Target, a cupin type-2 domain-containing protein from Actinomycetes: MGRPRTEAWKTALTMLQDVTPPFIPEGAQAMTVVIEYPAGDGGAPPHKHPGPAFGLVLEGEMLMELEGEPERVIRAGEAFWEPGGDLIHYQDGNNRDDIPLKFTVTMMCAPGKPMFDIVPEEELAKRADRRAPRPA

Starting nanobody, numbered sequentially along the chain: QVQLQESGGGLVQPGGSLRLSCIASGRIGDDKSFGWFRQVPGKERTFVSGINWNSGKTYYVNSVKGRFTISRDRAKNTVYLQMNSLKPEDTAVYYCAAWNEFFFLFYWGQGTQVTVSS

Modelled complex:
């Protein structure tokens, strides 16, 4: 039925992500950007997105933390994602003090709304118990 | 790109006042927000106050409303935070920030220490 498959020693596939977001905003707009953080940059403050986001680290290391999950380091060539909605994204900063962090992200935006909401300190305090324990 | 430089931090007694300044250099788009975040050791940077560069609309976290006033001088590319009636819980490193809600990118200054103690 199909052609013989060629061996993939030079042409290859690596699955970085295969996920089902819990929702996508109605009428969503997809936006893909490349973001660069200087060495040591702390990244975004705690925030929420109206929809899911999908990323790939191109250079450096990201310190990634979502509410309910332990923080983890995302290295060059590795993907990450977040479901959006009410989930707090605590950290996305540069884990290195000596090289920049460069990454792509595709965000599914809600039409007519900002891509994120900064979470105020009162809400962070109320929800602190939902946060996974941080490594010592 | 945007570079930010804070000044005006220091040591002050409870009830005192400080004025923070942040000079921006580089391209400033009219759709950017500027403002201030603060951080204590072991915690995240948290929002204090912001101002939309074009419209001048201001925003404050509840704990500082009535005590802090944010303003901007477009001619000098400068954002100010007047901090009055300071409390010990206002002690933190204050970071000037610029961001655009449509591109999810934050620019940060180096931070300036504010210490409120007797």
């Amino acid at each position: 039925m199909g052609r013989p498959r060629t061996e993939a020693w030079k042409t290859a596939l690596t699955m970085l992500q295969d996920v089902t977001p819990p929702f996508i905003p109605e009428g969503a707009q997809a936006m893909t950007v490349v973001i660069e953080y200087p060495a040591g940059d702390g990244g975004a403050p705690p925030h929420k997105h109206p929809g899911p986001a999908f990323g790939l680290v191109l250079e450096g290391e990201m310190l990634m933390e979502l509410e309910g999950e332990p923080e983890r380091v995302i290295r060059a060539g590795e993907a990450f994602w977040e479901p959006g909605g009410d989930l707090i994204h605590y950290q996305d900063g540069n884990n290195r003090d000596d090289i920049p962090l460069k990454f792509t992200v595709t965000m599914m935006c809600a039409p007519g709304k900002p891509m994120f909401d900064i979470v105020p300190e009162e809400e962070l305090a109320k929800r602190a118990d939902r946060r996974a324990p941080r490594p010592a | 790109q945007v570079q930010l430089q804070e000044s005006g931090g220091g040591l002050v007694q409870p009830g005192g006042s400080l004025r923070l300044s942040c000079i921006a250099s580089g391209r400033i788009g009219d759709d950017k927000s500027f403002g201030w975040f603060r951080q204590v050791p072991g915690k995240e940077r948290t929002f204090v106050s912001g101002i939309n560069w074009n419209s001048g609309k201001t925003y404050y976290v509840n704990s500082v409303k009535g005590r802090f006033t944010i303003s901007r001088d477009r001619a000098k590319n400068t954002v100010y935070l007047q901090m009055n009636s300071l409390k010990p819980e206002d002690t933190a490193v204050y970071y000037c920030a610029a961001w655009n809600e449509f591109f999810f990118l934050f620019y940060w200054g180096q931070g300036t220490q504010v210490t409120v103690s007797s």

All structures and binding effects described here were predicted by computation, and none was measured at the bench.

## Mutant 1

L105T+F106I sharply reduced predicted binding. In the starting design, the first incumbent, these CDR3 residues both met the target: L105 lay against its Y37, and F106 against its A44, P45, F116 and I118. The mutant could not be placed reliably. Smaller, β-branched side chains may have covered this largely nonpolar surface poorly, though the pair does not show which mattered.

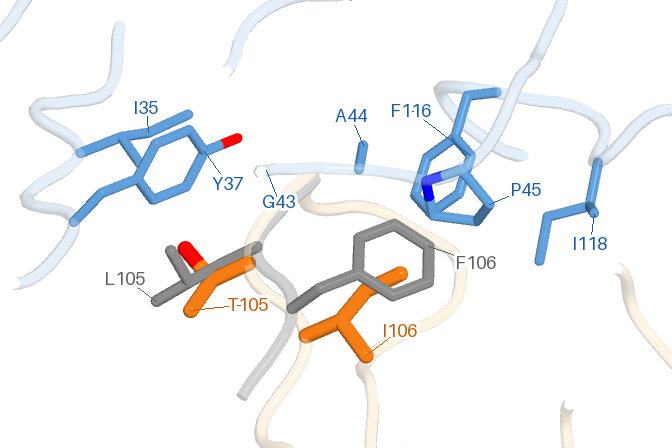
Binder substitutions L105T+F106I near target Y37, P45, F116 and I118, with old side chains gray, new ones orange and target residues blue. The close-ups each come from a single predicted structure, whose polar contacts are dashed; the description keeps to bonds found in a majority of the models.

## Mutant 2

L105F+F106L ranked far below the starting design. This exchange kept the composition of CDR3 but moved a ring away from target A44, P45, F116 and I118 to the position facing target Y37. No dependable binding mode emerged, which suggests that the placement of hydrophobic side chains mattered beyond the loop's overall hydrophobicity.

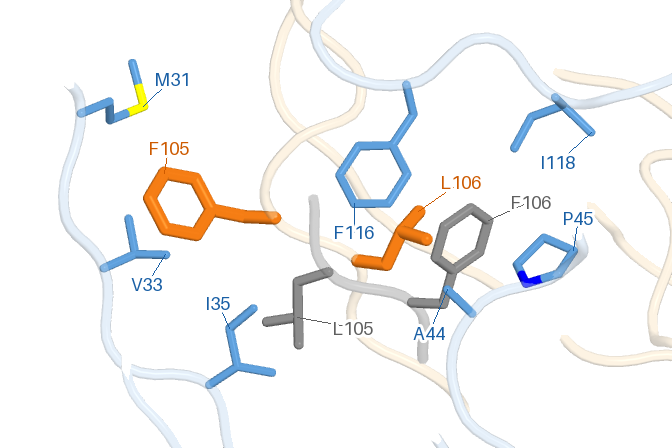
Binder L105F+F106L with target I35, A44, P45, F116 and I118.

## Mutant 3

With F104G+F106K, predicted binding fell steeply. Binder F104 had reached target A44, H47, H49, M107 and F116, sharing A44 and F116 with its neighbor F106. Glycine removed one ring, and lysine replaced the other with a charge beside nonpolar residues. Either could explain why the model found no convincing complex.

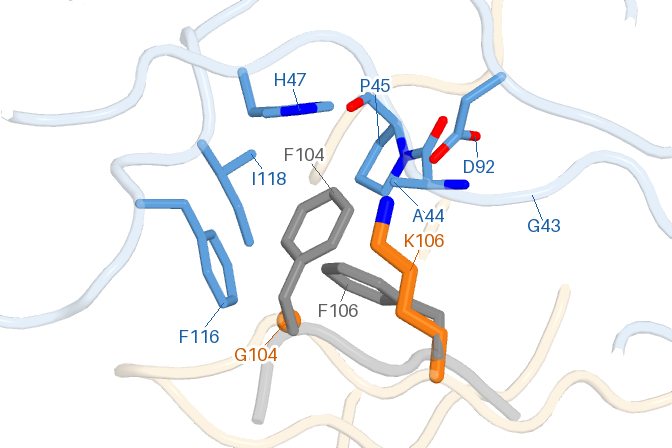
Binder F104G+F106K laid onto the earlier design's pose, near target A44, P45, H47 and F116.

## Mutant 4

E101D+F102R left predicted binding about unchanged, and the starting design stayed. Binder E101 had rested against target P114 and F116 and made a main-chain hydrogen bond with M115, whereas the shorter aspartate only grazed M115 and F116. Binder F102 had merely brushed target M31, K113 and M115, and arginine was equally peripheral near Q29, M31 and M115. The contacts do not explain why loosening position 101 cost so little.

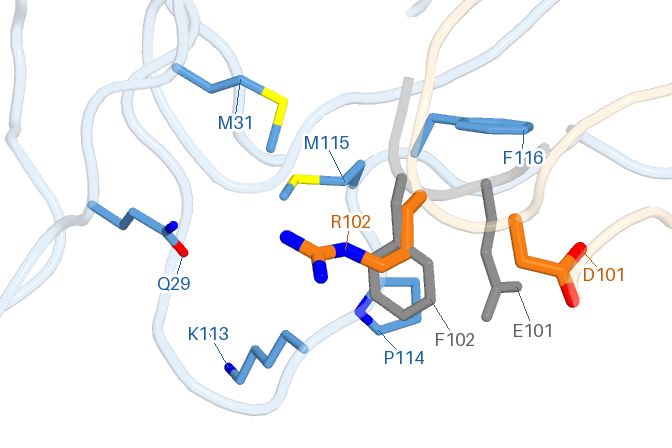
Binder E101D+F102R beside target Q29, M31, P114, M115 and F116.

## Mutant 5

W99Y+F103Y+F106I ranked much lower, and its position on the target was uncertain. Binder W99 and F106 had both leaned on target F116 and I118, while F103 only skimmed M31 and M115. Shrinking both residues over the same hydrophobic patch is a plausible cause, although the three substitutions cannot be separated.

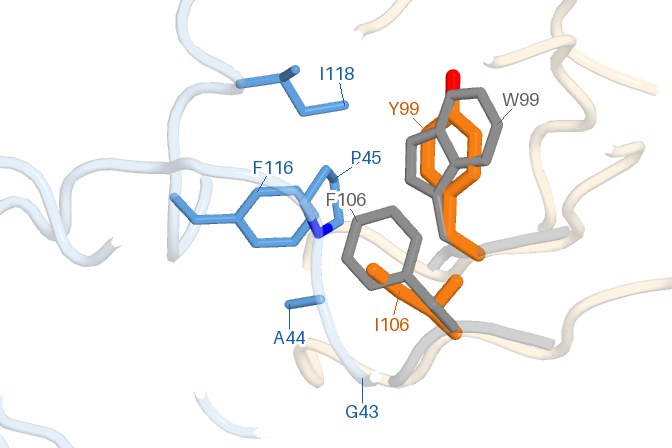
Binder W99Y and F106I laid onto the earlier design's pose, near target P45, F116 and I118.

## Mutant 6

For F104L+F106H, the predicted loss of binding was large. Leucine kept a hydrophobic group at the position facing target H47, H49 and M107, and histidine kept a ring, smaller and more polar, at the one facing P45 and I118. Even so, no credible arrangement was found. Together they were apparently poor stand-ins for the two phenylalanines.

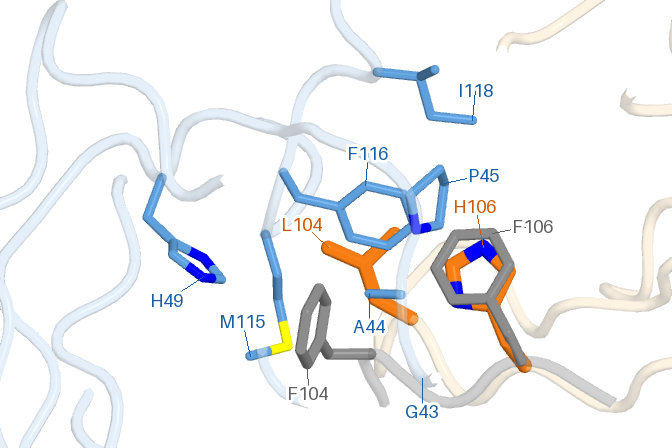
Binder F104L+F106H laid onto the earlier design's pose, beside target P45, H49, F116 and I118.

## Mutant 7

E101R+F103Y greatly reduced predicted binding and left the complex unresolved. Tyrosine added only a hydroxyl to a binder residue at the fringe of target M31 and M115. Arginine reversed the charge and lengthened the side chain where the binder's backbone paired with target M115. That looks the more disruptive change, but neither was tested alone.

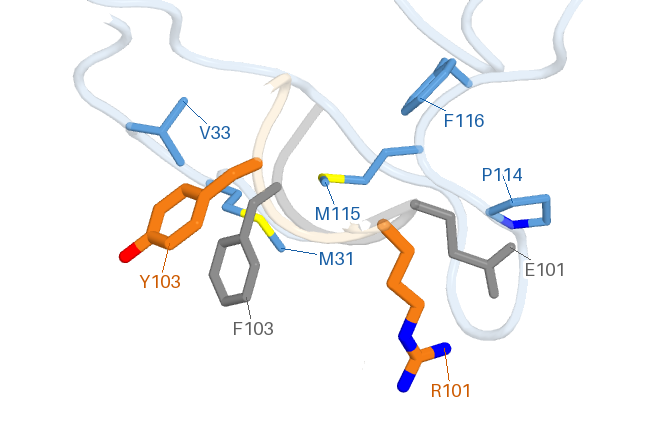
Binder E101R+F103Y with target M31, P114, M115 and F116.

## Mutant 8

S33A+F103I+L105F improved predicted binding and became the incumbent. Binder position 33, in CDR1, had no persistent contact before or after, and I103 stayed marginal, near target M115 and F116 rather than M31 and M115. The clearest change was at 105, where phenylalanine met target I35 in place of leucine's contact with Y37. Binder F102 now lay against target K113 and P114, while framework T46 lost touch with target E121.

A broad ring against isoleucine is a reasonable source of the gain, though the credit belongs to all three substitutions together. L105F had also been in mutant 2, so that loss now pointed toward F106L.

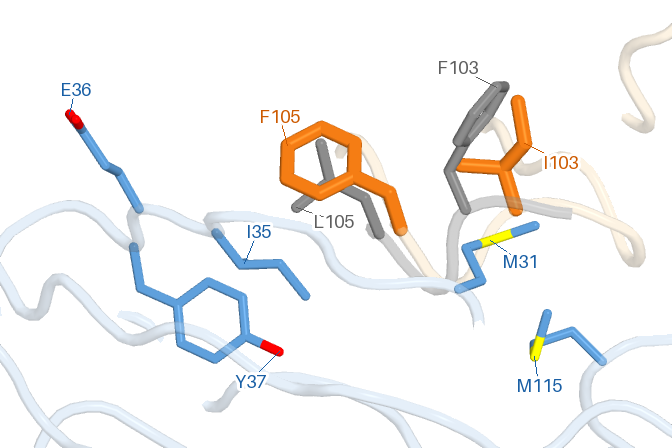
Binder F103I and L105F near target M31, I35, Y37 and M115.

## Mutant 9

E101Y+F104S ranked far beneath the new incumbent, with no trustworthy placement. Serine could hardly cover the surface that binder F104 had occupied among target A44, H47, H49, M107 and F116. Tyrosine meanwhile brought a bulky ring beside target P114 and the main-chain bond to M115. Lost packing and crowding may both have contributed.

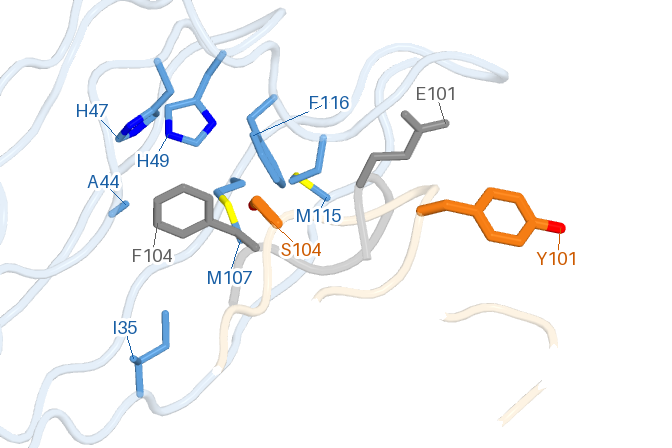
Binder E101Y+F104S laid onto the earlier design's pose, among target H47, H49, M107, M115 and F116.

## Mutant 10

Predicted binding was reduced by F102R+F104W. Binder W104 kept target A44, H47, H49 and M107, reached H89, D92 and V105, and hydrogen-bonded to H47, but lost F116. R102 gave up target K113 and P114 for glancing contacts with Q29, M31 and M115.

Binder E101 also lost its hold on target P114 and M115, and framework R45 its hydrogen bond to the target's G43 backbone. Contacts gained by binder T46 with target E121 and binder F105 with target Y37 did not compensate. The loop seems to have accommodated the larger ring at the expense of the target's 113–116 segment, although arginine could equally have loosened it.

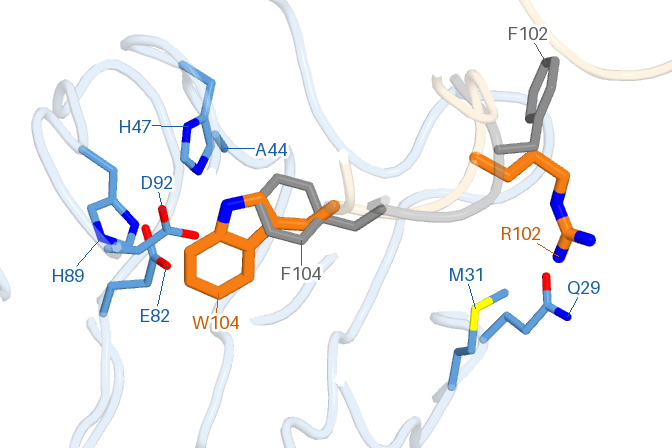
Binder F102R+F104W with target Q29, M31, H47, H89 and D92.

## Mutant 11

W99M+E101F+F102L brought a large drop in rank, and the model could not settle on a complex. All three binder positions had lined one stretch of the target: W99 at F116 and I118, E101 at P114 and M115, and F102 at K113 and P114. The replacements were all hydrophobic, so this stretch probably needs particular shapes as well as nonpolar surface.

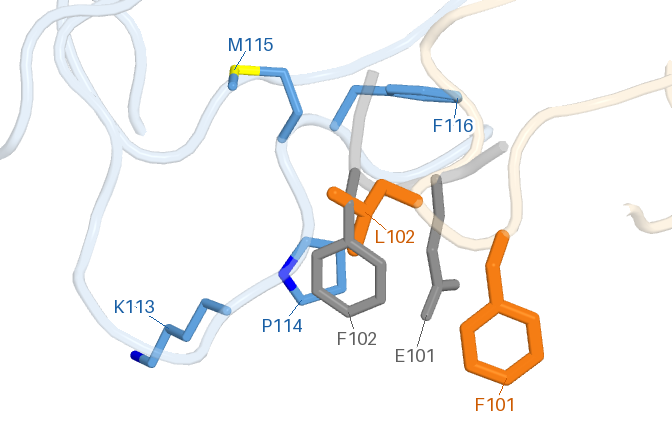
Binder E101F and F102L laid onto the earlier design's pose, along target K113, P114, M115 and F116.

## Mutant 12

E101D+F104P ranked about level with the incumbent and was not carried forward. This time binder D101 kept both the target P114 contact and the main-chain bond to M115. P104 lost target A44 but still met H47, H49, M107 and F116, so an aromatic ring was not indispensable there. Proline's compact, rigid ring may have preserved a suitable loop shape.

Elsewhere, gains and losses perhaps balanced. Binder T46, I103 and F105 picked up target E121, M107 and Y37, respectively, while binder R45, W99 and F102 let go of target G43, F116 and K113.

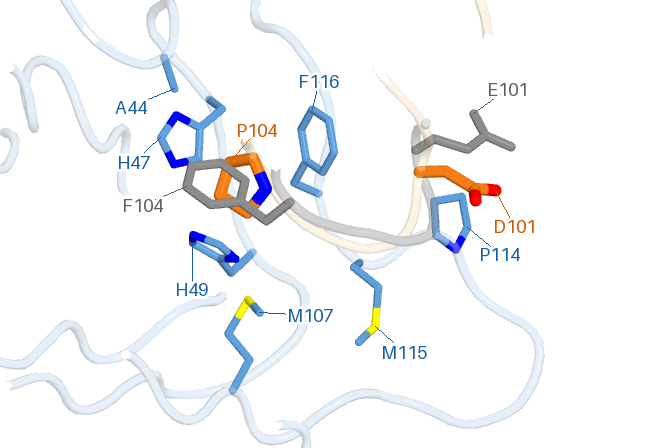
Binder E101D+F104P near target H47, H49, M107, P114 and M115.

## Mutant 13

F102Y+F105Y+F106V lowered predicted binding drastically and gave no reliable pose. The tyrosines added hydroxyls to binder rings that had met target K113, P114 and I35. Valine left far less side chain to span target A44, P45, F116 and I118. Given the earlier mutants at 106, valine is the natural suspect, though it was not isolated.

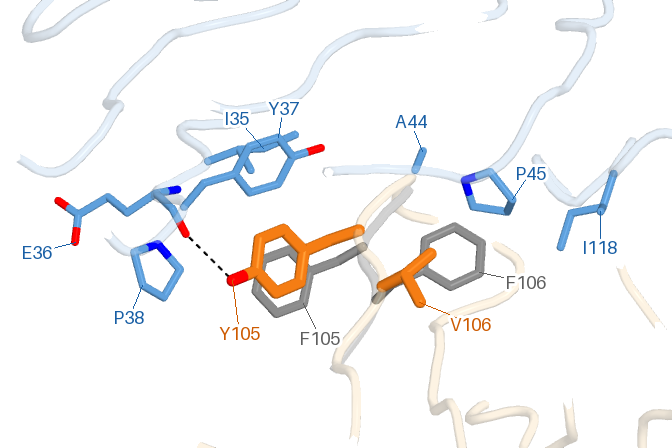
Binder F105Y and F106V beside target I35, Y37, P45 and I118.

## Mutant 14

W99L+E101I+I103W also ranked far lower, without a well-defined complex. Leucine reduced the binder surface available to target F116 and I118, isoleucine put a β-branch beside the backbone bond to M115, and tryptophan enlarged a residue that had scarcely reached M115 and F116. Adding bulk at the margin evidently did not rescue the combination.

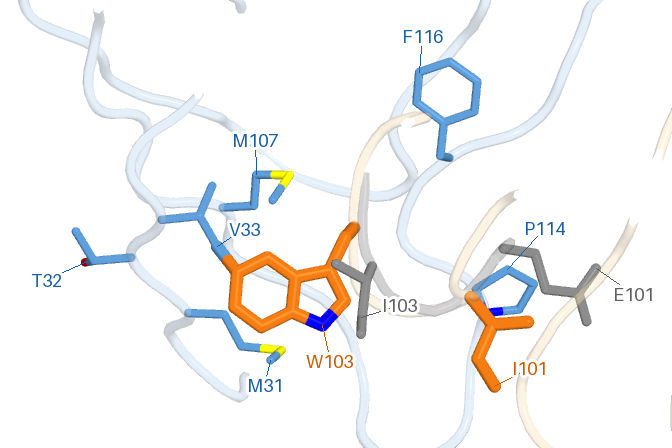
Binder E101I and I103W with target M31, V33, M107, P114 and F116.

## Mutant 15

Under F102L+F104Y+F106M, predicted binding was severely reduced. The binder lost the ring facing target K113 and P114, gained a hydroxyl at the position facing H47 and H49, and offered flexible methionine to P45, F116 and I118. The resulting pose was too uncertain to interpret. Like every earlier replacement of F106, methionine came with a large loss.

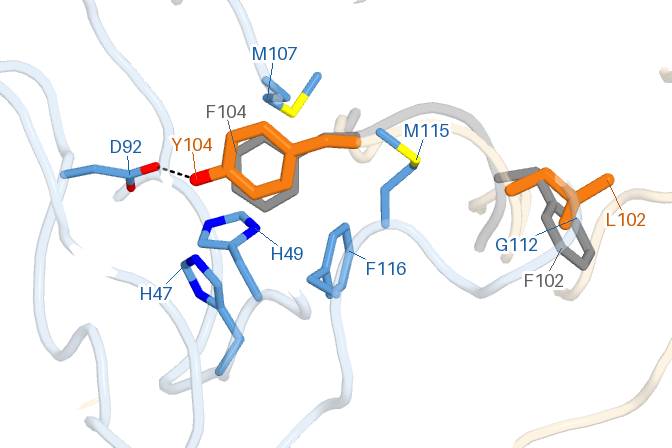
Binder F102L and F104Y near target H47, H49, D92, G112 and M115.

## Mutant 16

F102S+F104Y+F105Y ranked lower than the incumbent. Binder Y104 kept the phenylalanine's partners, added target I35, D92 and M115, and hydrogen-bonded to H47 and D92. However, S102 left target K113 and P114 and only grazed M31 and M115, and Y105 lost I35 without finding another lasting partner. Binder T46 regained target E121, while binder R45 lost its bond to target G43.

As in mutant 10, new hydrogen bonds at 104 apparently failed to offset losses around it. The milder outcome than mutant 15, which also carried F104Y, is consistent with F106 having been retained.

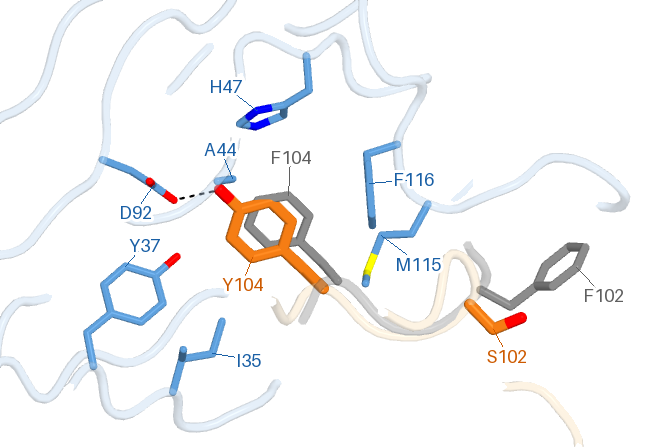
Binder F102S and F104Y among target I35, H47, D92, M115 and F116.

## Mutant 17

K32Y+N54D improved predicted binding and became the incumbent, keeping the substitutions from mutant 8. Neither binder position, 32 in CDR1 or 54 in CDR2, touched the target consistently before or after, so the contacts do not explain the gain. The pair made the nanobody more negative and might have altered loop conformation, but any such indirect benefit is conjecture.

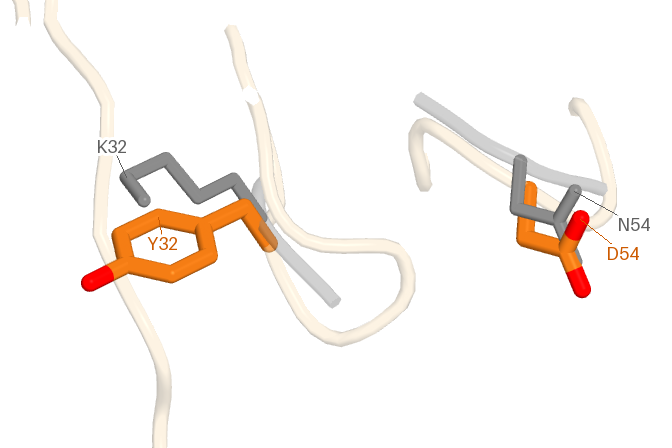
Binder K32Y+N54D, with no target residue close enough to be drawn.

## Mutant 18

With G29P+F34M+E101L, predicted binding was reduced. The two CDR1 positions had no stable target contact in either form. Binder L101 only brushed target P114 and F116 and lost the main-chain bond to M115, which passed to binder F102. Binder I103 gained target M31, and binder N62 a backbone-mediated hydrogen bond to target E122. The shifted pairing suggests a less favorable CDR3 register, although the CDR1 changes could have affected the nanobody's own structure.

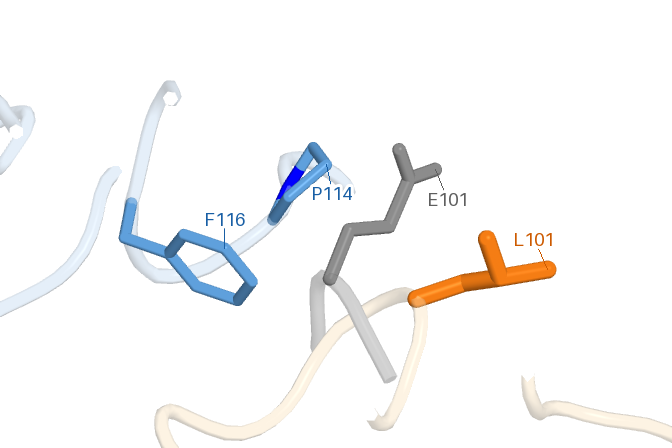
Binder E101L beside target P114 and F116.

## The best design and what the target wants

Mutant 17 was the best overall and ranked above the start, with a confidently predicted interface. It carried K32Y+S33A+N54D+F103I+L105F.

Final sequence: QVQLQESGGGLVQPGGSLRLSCIASGRIGDDYAFGWFRQVPGKERTFVSGINWDSGKTYYVNSVKGRFTISRDRAKNTVYLQMNSLKPEDTAVYYCAAWNEFIFFFYWGQGTQVTVSS

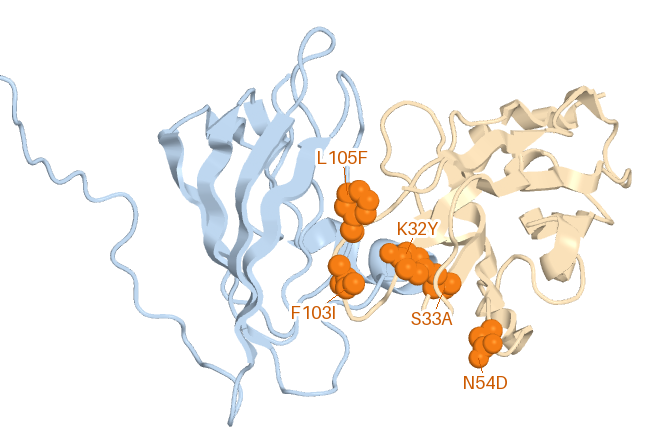
The whole final complex, with the target pale blue, the binder pale orange and side chains that differ from the start as orange spheres.

The predictions favor a hydrophobic CDR3 built around binder F106 and W99, which share target F116 and I118, with F106 also covering A44 and P45. Every mutant replacing either ranked far lower, though always with other substitutions present. Binder position 104 faces target H47, H49, M107 and F116 and suited phenylalanine. Proline was tolerated alongside E101D, while mutants with tryptophan or tyrosine ranked lower despite extra hydrogen bonds.

At binder 101, beside the main-chain pairing with target M115, only glutamate and aspartate held their rank, although neither formed a salt bridge. The best design also placed F102 against target G112, K113 and P114, F105 against I35, and isoleucine at the peripheral position 103.

The framework, never substituted, supplied the rest of the modelled interface. Binder F37 and W108 met target P45, W108 and R45 hydrogen-bonded to the target's G43 backbone, and S63 and N62 bonded to target E121 and E122. Binder R38 formed a salt bridge with target E121, R45 with D41, and E44 with R131 and R134, despite the nearby like charge of target E65.

The predictions favor keeping that polar network and the aromatic core. They argue against shrinking binder 99 or 106, putting glycine or serine at 104, placing basic or bulky hydrophobic residues at 101, or adding contacts at 104 at the expense of its neighbors.